# Nanobody substitutions against a Methylobacteriaceae response regulatory domain

The starting design was a 118-residue nanobody (VHH), and its target was a response regulatory domain-containing protein from Methylobacteriaceae.

Target sequence: MPRRQILVVEDNYLLLEMLTALCQRNGIAVVSVSSGEAAVAAIRQAGTAAGGAFALLLTDINLPGLIDGWSVAQAFRTLNPDRPVIYASTSGCNDRRAVPDSVFLAKPFRIQDVVDLATSMMRDPEADPPVLRAAI

Starting nanobody: QVQLVETGGGLVQPGGSLKLSCAASGSTSSIYLMGWYRQAPGKQRELVATMTRRGSTYSEDSVKGRFTISRDNAKNTVYLQMNSLKPEDTAVYYCNAILAFPDNGLYWGQGTQVTVSS

Numbering runs sequentially along each chain and follows no antibody scheme. Every structure and binding outcome here came from prediction, and none was measured.

The nanobody's CDR3 lay along a target strand, with its Ile98 against target Val103 and Leu117 and its Phe101 making a backbone hydrogen bond with target Ser102. CDR1 touched target Val103, Leu117 and Met121. CDR2 met the helix carrying target Thr119 and Ser120, and its Arg53 and Arg54 formed salt bridges with target Asp101 and Glu126, respectively. Framework Arg45 paired with target Asp113.

Each mutant was built on the working design, the best so far, and compared with it.

## Y58R and F101L

The binder's Tyr58, in CDR2, rested against target Thr119 and Arg123, while Phe101 touched target Asp95 and Ala98. Modeled together, Y58R and F101L appeared to leave binding about the same, and neither was kept.

The pose shifted. Arg58 hydrogen-bonded to the backbone of target Thr119 but sat near the like charge of target Arg4. Leu101 met target Cys93, Asp95 and Phe104 without the Ser102 backbone bond, and the salt bridge to target Asp113 was lost. Gains and losses may have canceled.

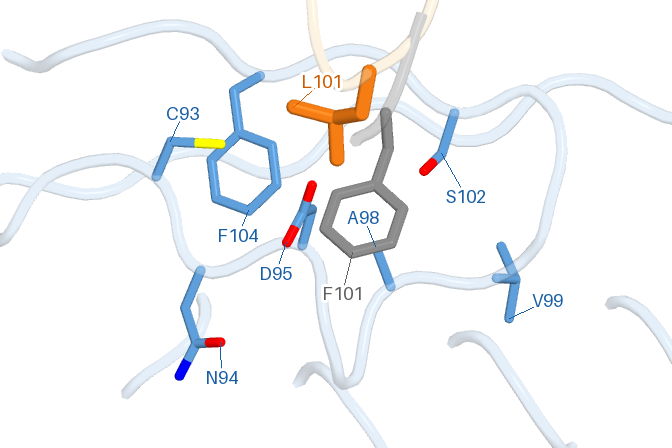
F101L near target Cys93, Asp95 and Phe104, with the old side chain gray, the new one orange and target residues blue. In every panel, a dashed line is a polar contact in that particular model; the text goes by what most predictions agree on, which may be fewer bonds.

## P102S

The binder's Pro102, in CDR3, had no steady contact with the target. Introducing P102S sharply decreased predicted affinity, and it was set aside.

The mutant could not be placed reliably, which lost contacts do not explain. Proline restricts the backbone and may have held this version of the loop in shape.

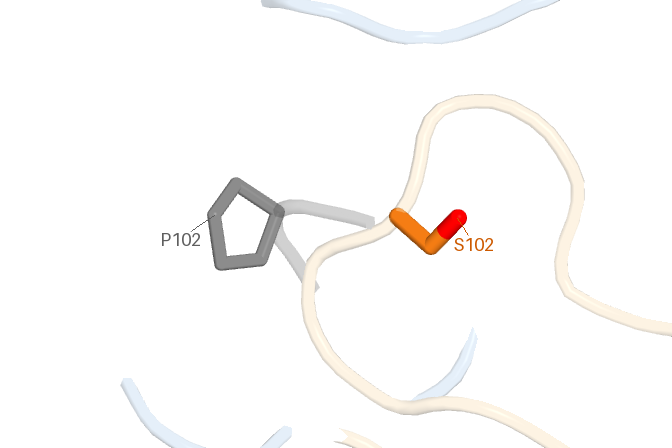
P102S overlaid on the earlier design's pose, with no target residue near enough to draw.

## L33R and F101N

The binder's Leu33, in CDR1, touched target Leu117, and Phe101 lay against target Asp95 and Ala98. The L33R and F101N form was predicted to perform worse than the working design and was dropped.

No dependable pose emerged. A charge beside a target leucine or the loss of the aromatic ring could each have been responsible.

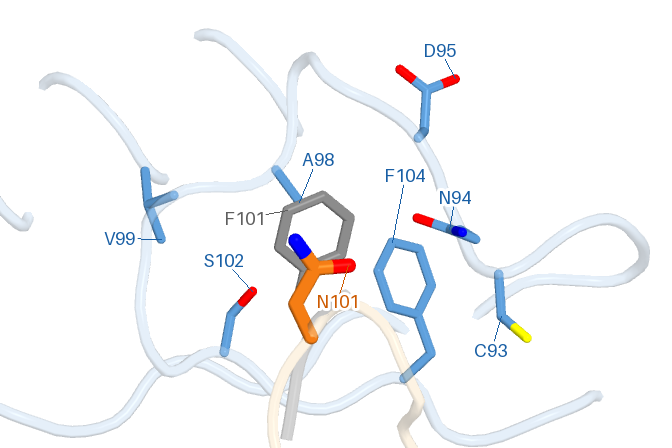
F101N with target Asp95, Ala98, Ser102 and Phe104.

## Y58R and F101Y

This mutant again replaced the binder's Tyr58, beside target Thr119 and Arg123, and Phe101, beside target Asp95 and Ala98. With Y58R and F101Y applied, binding was expected to strengthen, and this became the working design.

Arg58 hydrogen-bonded to the backbones of target Thr119 and Met122, at the helix end, where free carbonyls can suit arginine. Tyr101 kept the bond to target Ser102, added contacts with Asn94 and Phe104, and hydrogen-bonded to the Asp95 backbone. The first mutant differed only in having leucine here, so tyrosine's ring and hydroxyl probably fitted this target loop better.

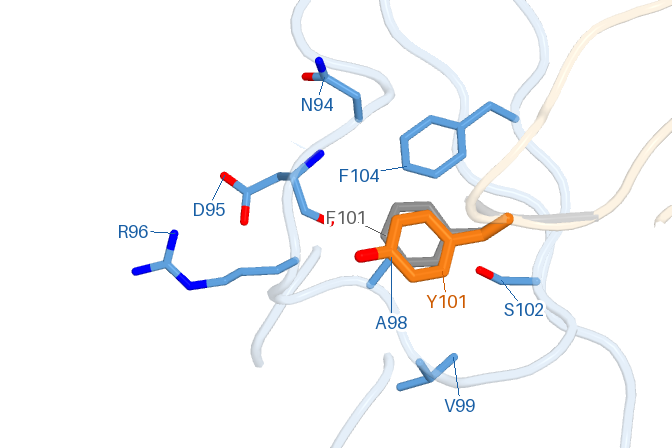
F101Y with target Asn94, Asp95, Ala98 and Phe104.

## N104D

The binder's Asn104, in CDR3, had from the start touched target Phe104 and hydrogen-bonded to the backbone of target Cys93. In the model, N104D appeared to impair binding severely, and it was not kept.

The complex had no trustworthy pose. Aspartate is about the same size as asparagine, so the likely cost was losing a hydrogen-bond donor or putting a charge against an aromatic ring.

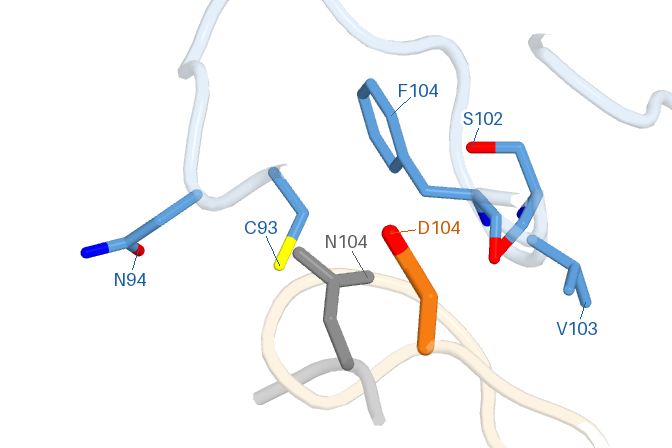
N104D with target Cys93, Asn94 and Phe104.

## R58Y and A100F

The binder's Arg58 bonded to the backbones of target Thr119 and Met122, and Ala100, in CDR3, touched target Asp101. Introducing R58Y and A100F greatly lowered predicted affinity, so both were discarded.

No reliable placement was found. Tyrosine may have forfeited the backbone bonds, and phenylalanine may have been awkward in this version of CDR3, but their effects were not separated.

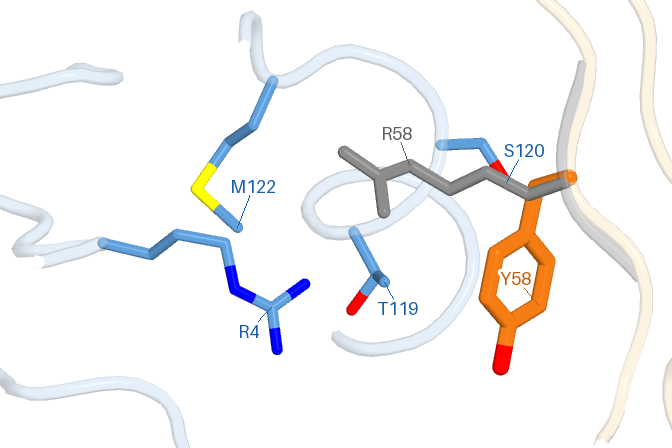
R58Y overlaid on the earlier design's pose, with target Arg4, Thr119, Ser120 and Met122.

## I98V

The binder's Ile98 sat against the hydrophobic pair of target Val103 and Leu117. The I98V form was predicted to outperform the working design and replaced it.

Val98 kept both partners. The binder's Leu106 now reached target Leu105, while Arg58 lost its contact with target Ser120 and Tyr101 its contact with target Phe104. Removing a methyl group may have let CDR3 settle more comfortably on the hydrophobic patch.

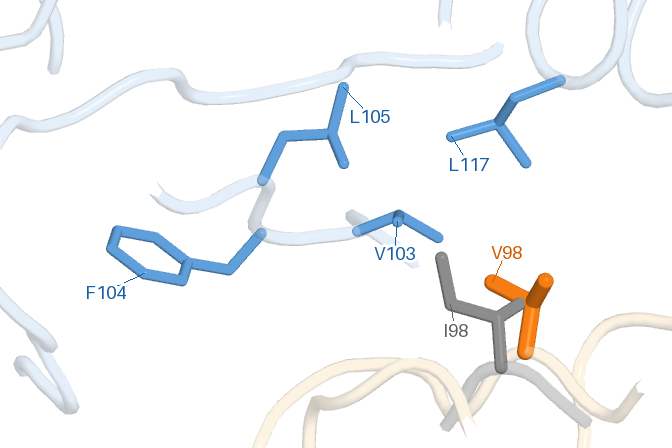
I98V with target Val103, Phe104, Leu105 and Leu117.

## Y32I and N104W

The binder's Tyr32, in CDR1, touched target Asp101, Val103 and Met121, and Asn104 touched target Phe104. With Y32I and N104W applied, binding was expected to weaken greatly, and the pair was dropped.

The pose was unresolved. Isoleucine may have covered less of the patch than tyrosine, or tryptophan may have been too bulky.

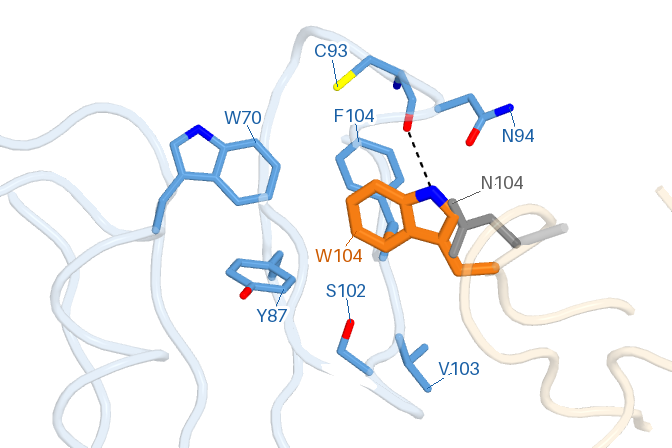
N104W with target Trp70, Tyr87, Cys93 and Phe104.

## Y32F and G55D

The binder's Tyr32 lay on target Asp101, Val103 and Met121, whereas Gly55, in CDR2, made no lasting contact. Modeling Y32F with G55D suggested badly impaired binding, and neither was retained.

The mutant had no credible pose. The tyrosine hydroxyl may have mattered, or aspartate may have been unwelcome in a CDR2 that had faced acidic target residues.

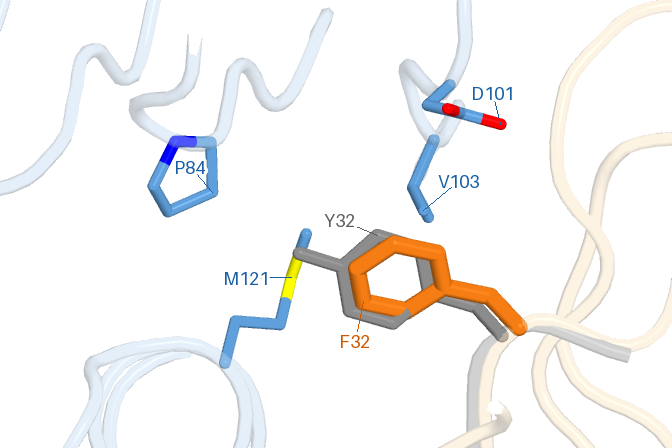
Y32F with target Pro84, Asp101, Val103 and Met121.

## L33D, A100S and N104D

The binder's Leu33 grazed target Leu117, Ser120 and Met121, Ala100 touched target Asp101, and Asn104 touched target Phe104. Introducing L33D, A100S and N104D cut predicted affinity steeply, and the working design stood.

No pose could be trusted. N104D had already been costly alone and may have sufficed, so little could be learned about the other two.

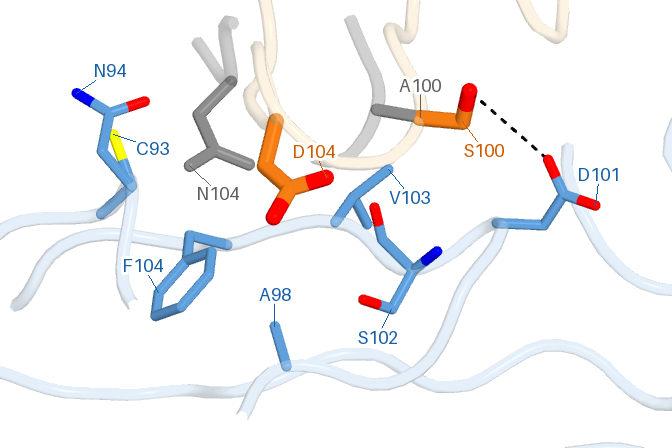
N104D and A100S with target Cys93, Asp101, Ser102 and Phe104.

## S56V, R58Y and A100F

By now the binder's Ser56, in CDR2, had no steady partner, Arg58 rested on target Thr119, and Ala100 touched target Asp101. The S56V, R58Y and A100F form was predicted to perform far worse than the working design and was set aside.

Its placement was again uncertain. It repeated the earlier R58Y and A100F pairing, which left the role of valine unknown.

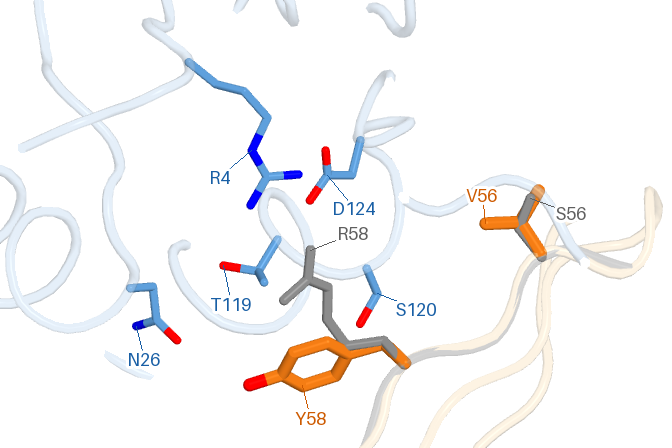
R58Y and S56V overlaid on the earlier design's pose, with target Arg4, Thr119, Ser120 and Asp124.

## T52N and G55L

In the binder's CDR2, Thr52 only brushed target Ser120, and Gly55 had no regular contact. With T52N and G55L applied, binding was expected to weaken, and they were not kept.

Asn52 still brushed Ser120, Leu55 found no partner, and framework Gln44 gained a hydrogen bond to target Arg110. These contacts do not explain the decline. As with G55D, replacing glycine may have strained the CDR2 turn.

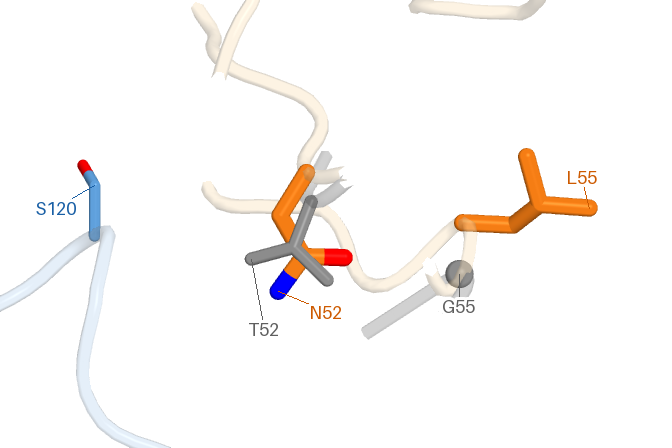
T52N and G55L with target Ser120.

## Y101T and P102H

The binder's Tyr101 touched target Asn94, Asp95 and Ala98 and hydrogen-bonded to the Asp95 and Ser102 backbones. The backbone of Pro102 bonded to target Asn94. In the model, Y101T with P102H appeared to impair binding heavily, and the mutant was dropped.

The pose moved, leaving Thr101 skimming target Ser102, Val103 and Phe104, and His102 skimming Phe104. Framework Tyr37 gained hydrogen bonds to target Asp116 and Ser120, and Arg45 switched from target Asp113 to Asp116. That apparently could not offset the loosened CDR3.

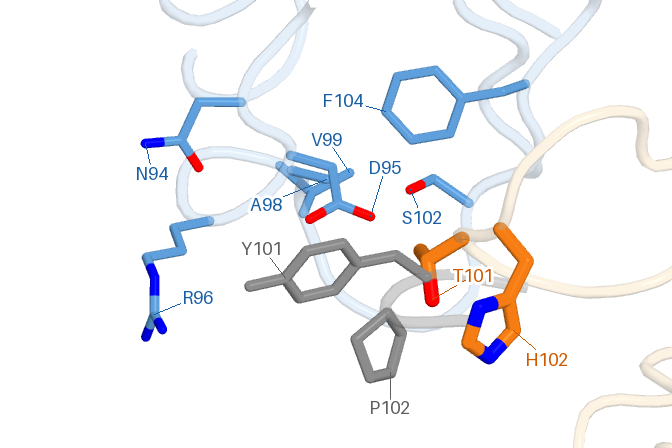
Y101T and P102H with target Asn94, Asp95, Ser102 and Phe104.

## R58Y and Y101F

The binder's Arg58 touched target Thr119, and Tyr101 lay along target Asn94, Asp95 and Ala98. Restoring the starting residues with R58Y and Y101F markedly decreased predicted affinity, so the working design stayed.

No convincing pose formed. The result agreed with the earlier gain from the opposite pair, and losing the tyrosine hydroxyl may have contributed.

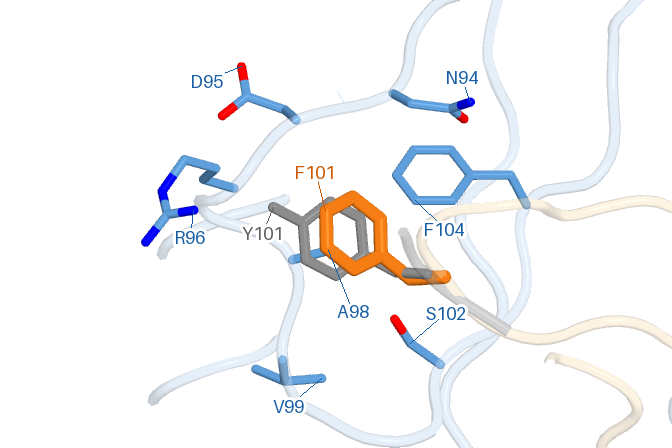
Y101F with target Asn94, Asp95, Ala98 and Ser102.

## Y32V, L99V and N104I

The binder's Tyr32 covered target Asp101, Val103 and Met121, Leu99 in CDR3 grazed target Val103, and Asn104 met target Phe104. The Y32V, L99V and N104I form was predicted to fall far below the working design and was discarded.

It could not be positioned with confidence. Replacing Tyr32 or Asn104 had accompanied large losses before, but no single substitution could be blamed here.

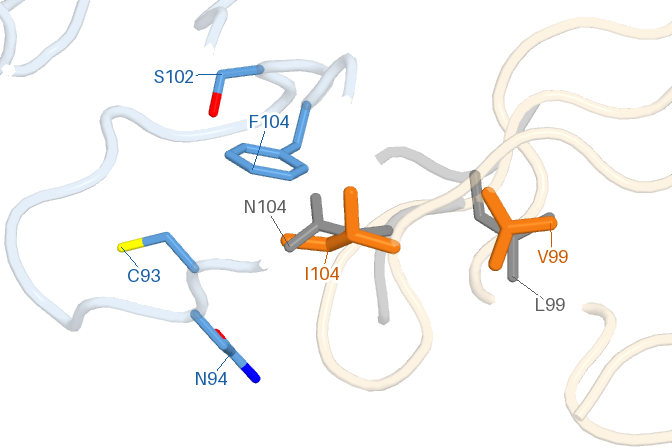
N104I and L99V overlaid on the earlier design's pose, with target Cys93, Asn94, Ser102 and Phe104.

## R58Y

The binder's Arg58, resting on target Thr119, was now changed alone. With R58Y applied, binding was expected to weaken, and arginine stayed.

Tyr58 touched target Thr119 and Arg123, while framework Glu60 came close to the like charge of target Asp116. That repulsion, or a poorer fit at the helix end, may explain the loss. The drop was smaller than with Y101F added, which suggests that the Tyr101 hydroxyl also helped in this pose.

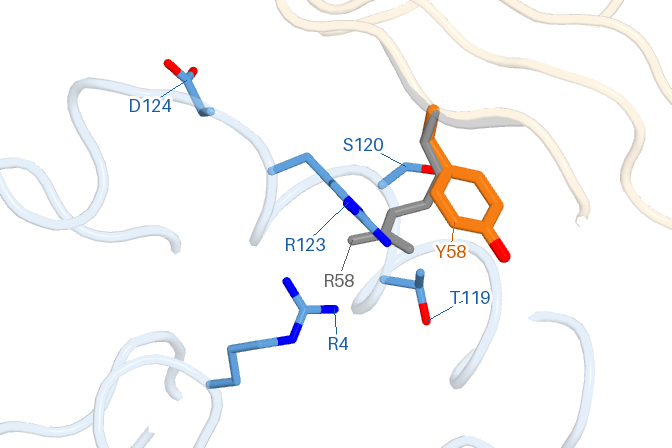
R58Y with target Arg4, Thr119, Ser120 and Arg123.

## A100F, Y101D and P102S

In the binder's CDR3, Ala100 touched target Asp101, Tyr101 lay along target Asn94, Asp95 and Ala98, and Pro102 bonded through its backbone to target Asn94. Modeled together, A100F, Y101D and P102S appeared to enhance binding greatly, and all were carried forward.

The pose shifted. Phe100 spread across target Asp101, Ser102, Val103 and Met121. The binder's Asp101 touched target Pro100, kept the backbone pairing with target Ser102, and hydrogen-bonded to the backbones of target Asp101 and Ser102, despite the nearby like charge. The binder's Ser102 only grazed target Phe104. Framework Tyr37 and Gln44 gained hydrogen bonds to target Asp116 and Gln112, respectively, while Tyr32 left target Val103.

P102S alone, and A100F alongside R58Y, had fared badly. A more flexible loop may have let phenylalanine reach the hydrophobic patch while aspartate anchored it, but no single substitution can take the credit.

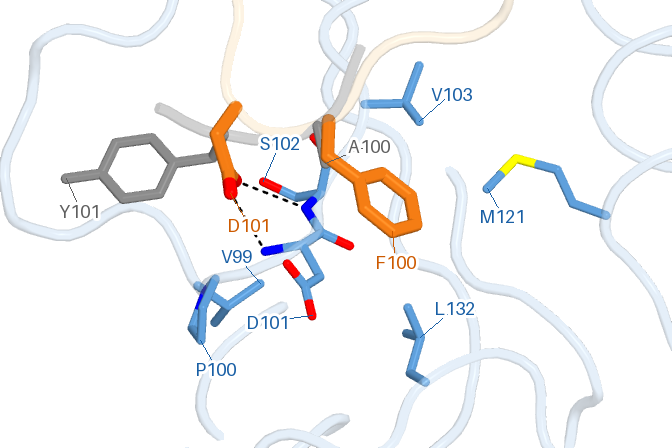
Y101D and A100F with target Pro100, Asp101, Ser102, Val103 and Met121.

## The resulting design

That mutant was the overall best, with a confidently modeled interface and far better predicted binding than the start. It carried Y58R, I98V, A100F, F101D and P102S.

Final nanobody: QVQLVETGGGLVQPGGSLKLSCAASGSTSSIYLMGWYRQAPGKQRELVATMTRRGSTRSEDSVKGRFTISRDNAKNTVYLQMNSLKPEDTAVYYCNAVLFDSDNGLYWGQGTQVTVSS

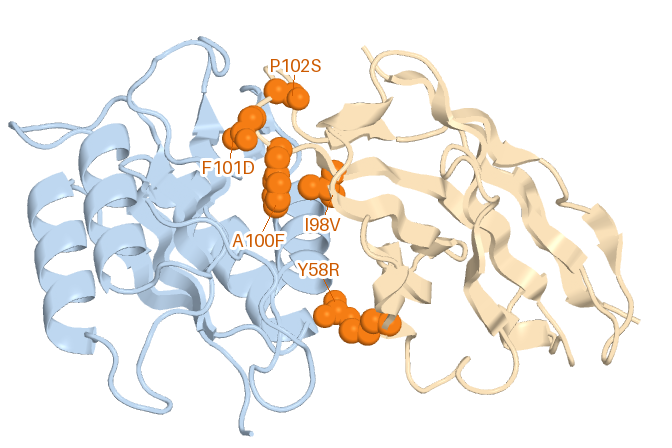
The whole final complex, with the target pale blue, the binder pale orange and side chains that differ from the start as orange spheres.

## What the predictions favor

The predictions favor hydrophobic cover over target Val103, Leu105, Leu117 and Met121, supplied by the binder's Val98, Phe100 and Leu106. Next to that patch, they favor CDR3 backbone pairing with the target, from binder position 101 to Ser102 and from Gly105 to Phe104. Tyrosine suited position 101 in the earlier pose, and aspartate did so alongside Phe100 and Ser102, so these three binder positions are best treated as a unit.

Along the target helix, the models favor hydrogen-bond donors and positive charge. The binder's Arg58 met the backbones of target Thr119 and Met122, and Arg45 paired with target Asp113 and Asp116. Framework Tyr37, Gln44 and Trp108 added hydrogen bonds, though none of these framework positions was varied.

The predictions argue against aspartate at binder position 104, tyrosine at 58, and removing Pro102 on its own. Every mutant that replaced the binder's Tyr32, Leu33, Gly55 or Asn104 also scored lower, although the first three were only changed in combination, so the case for keeping them is less certain.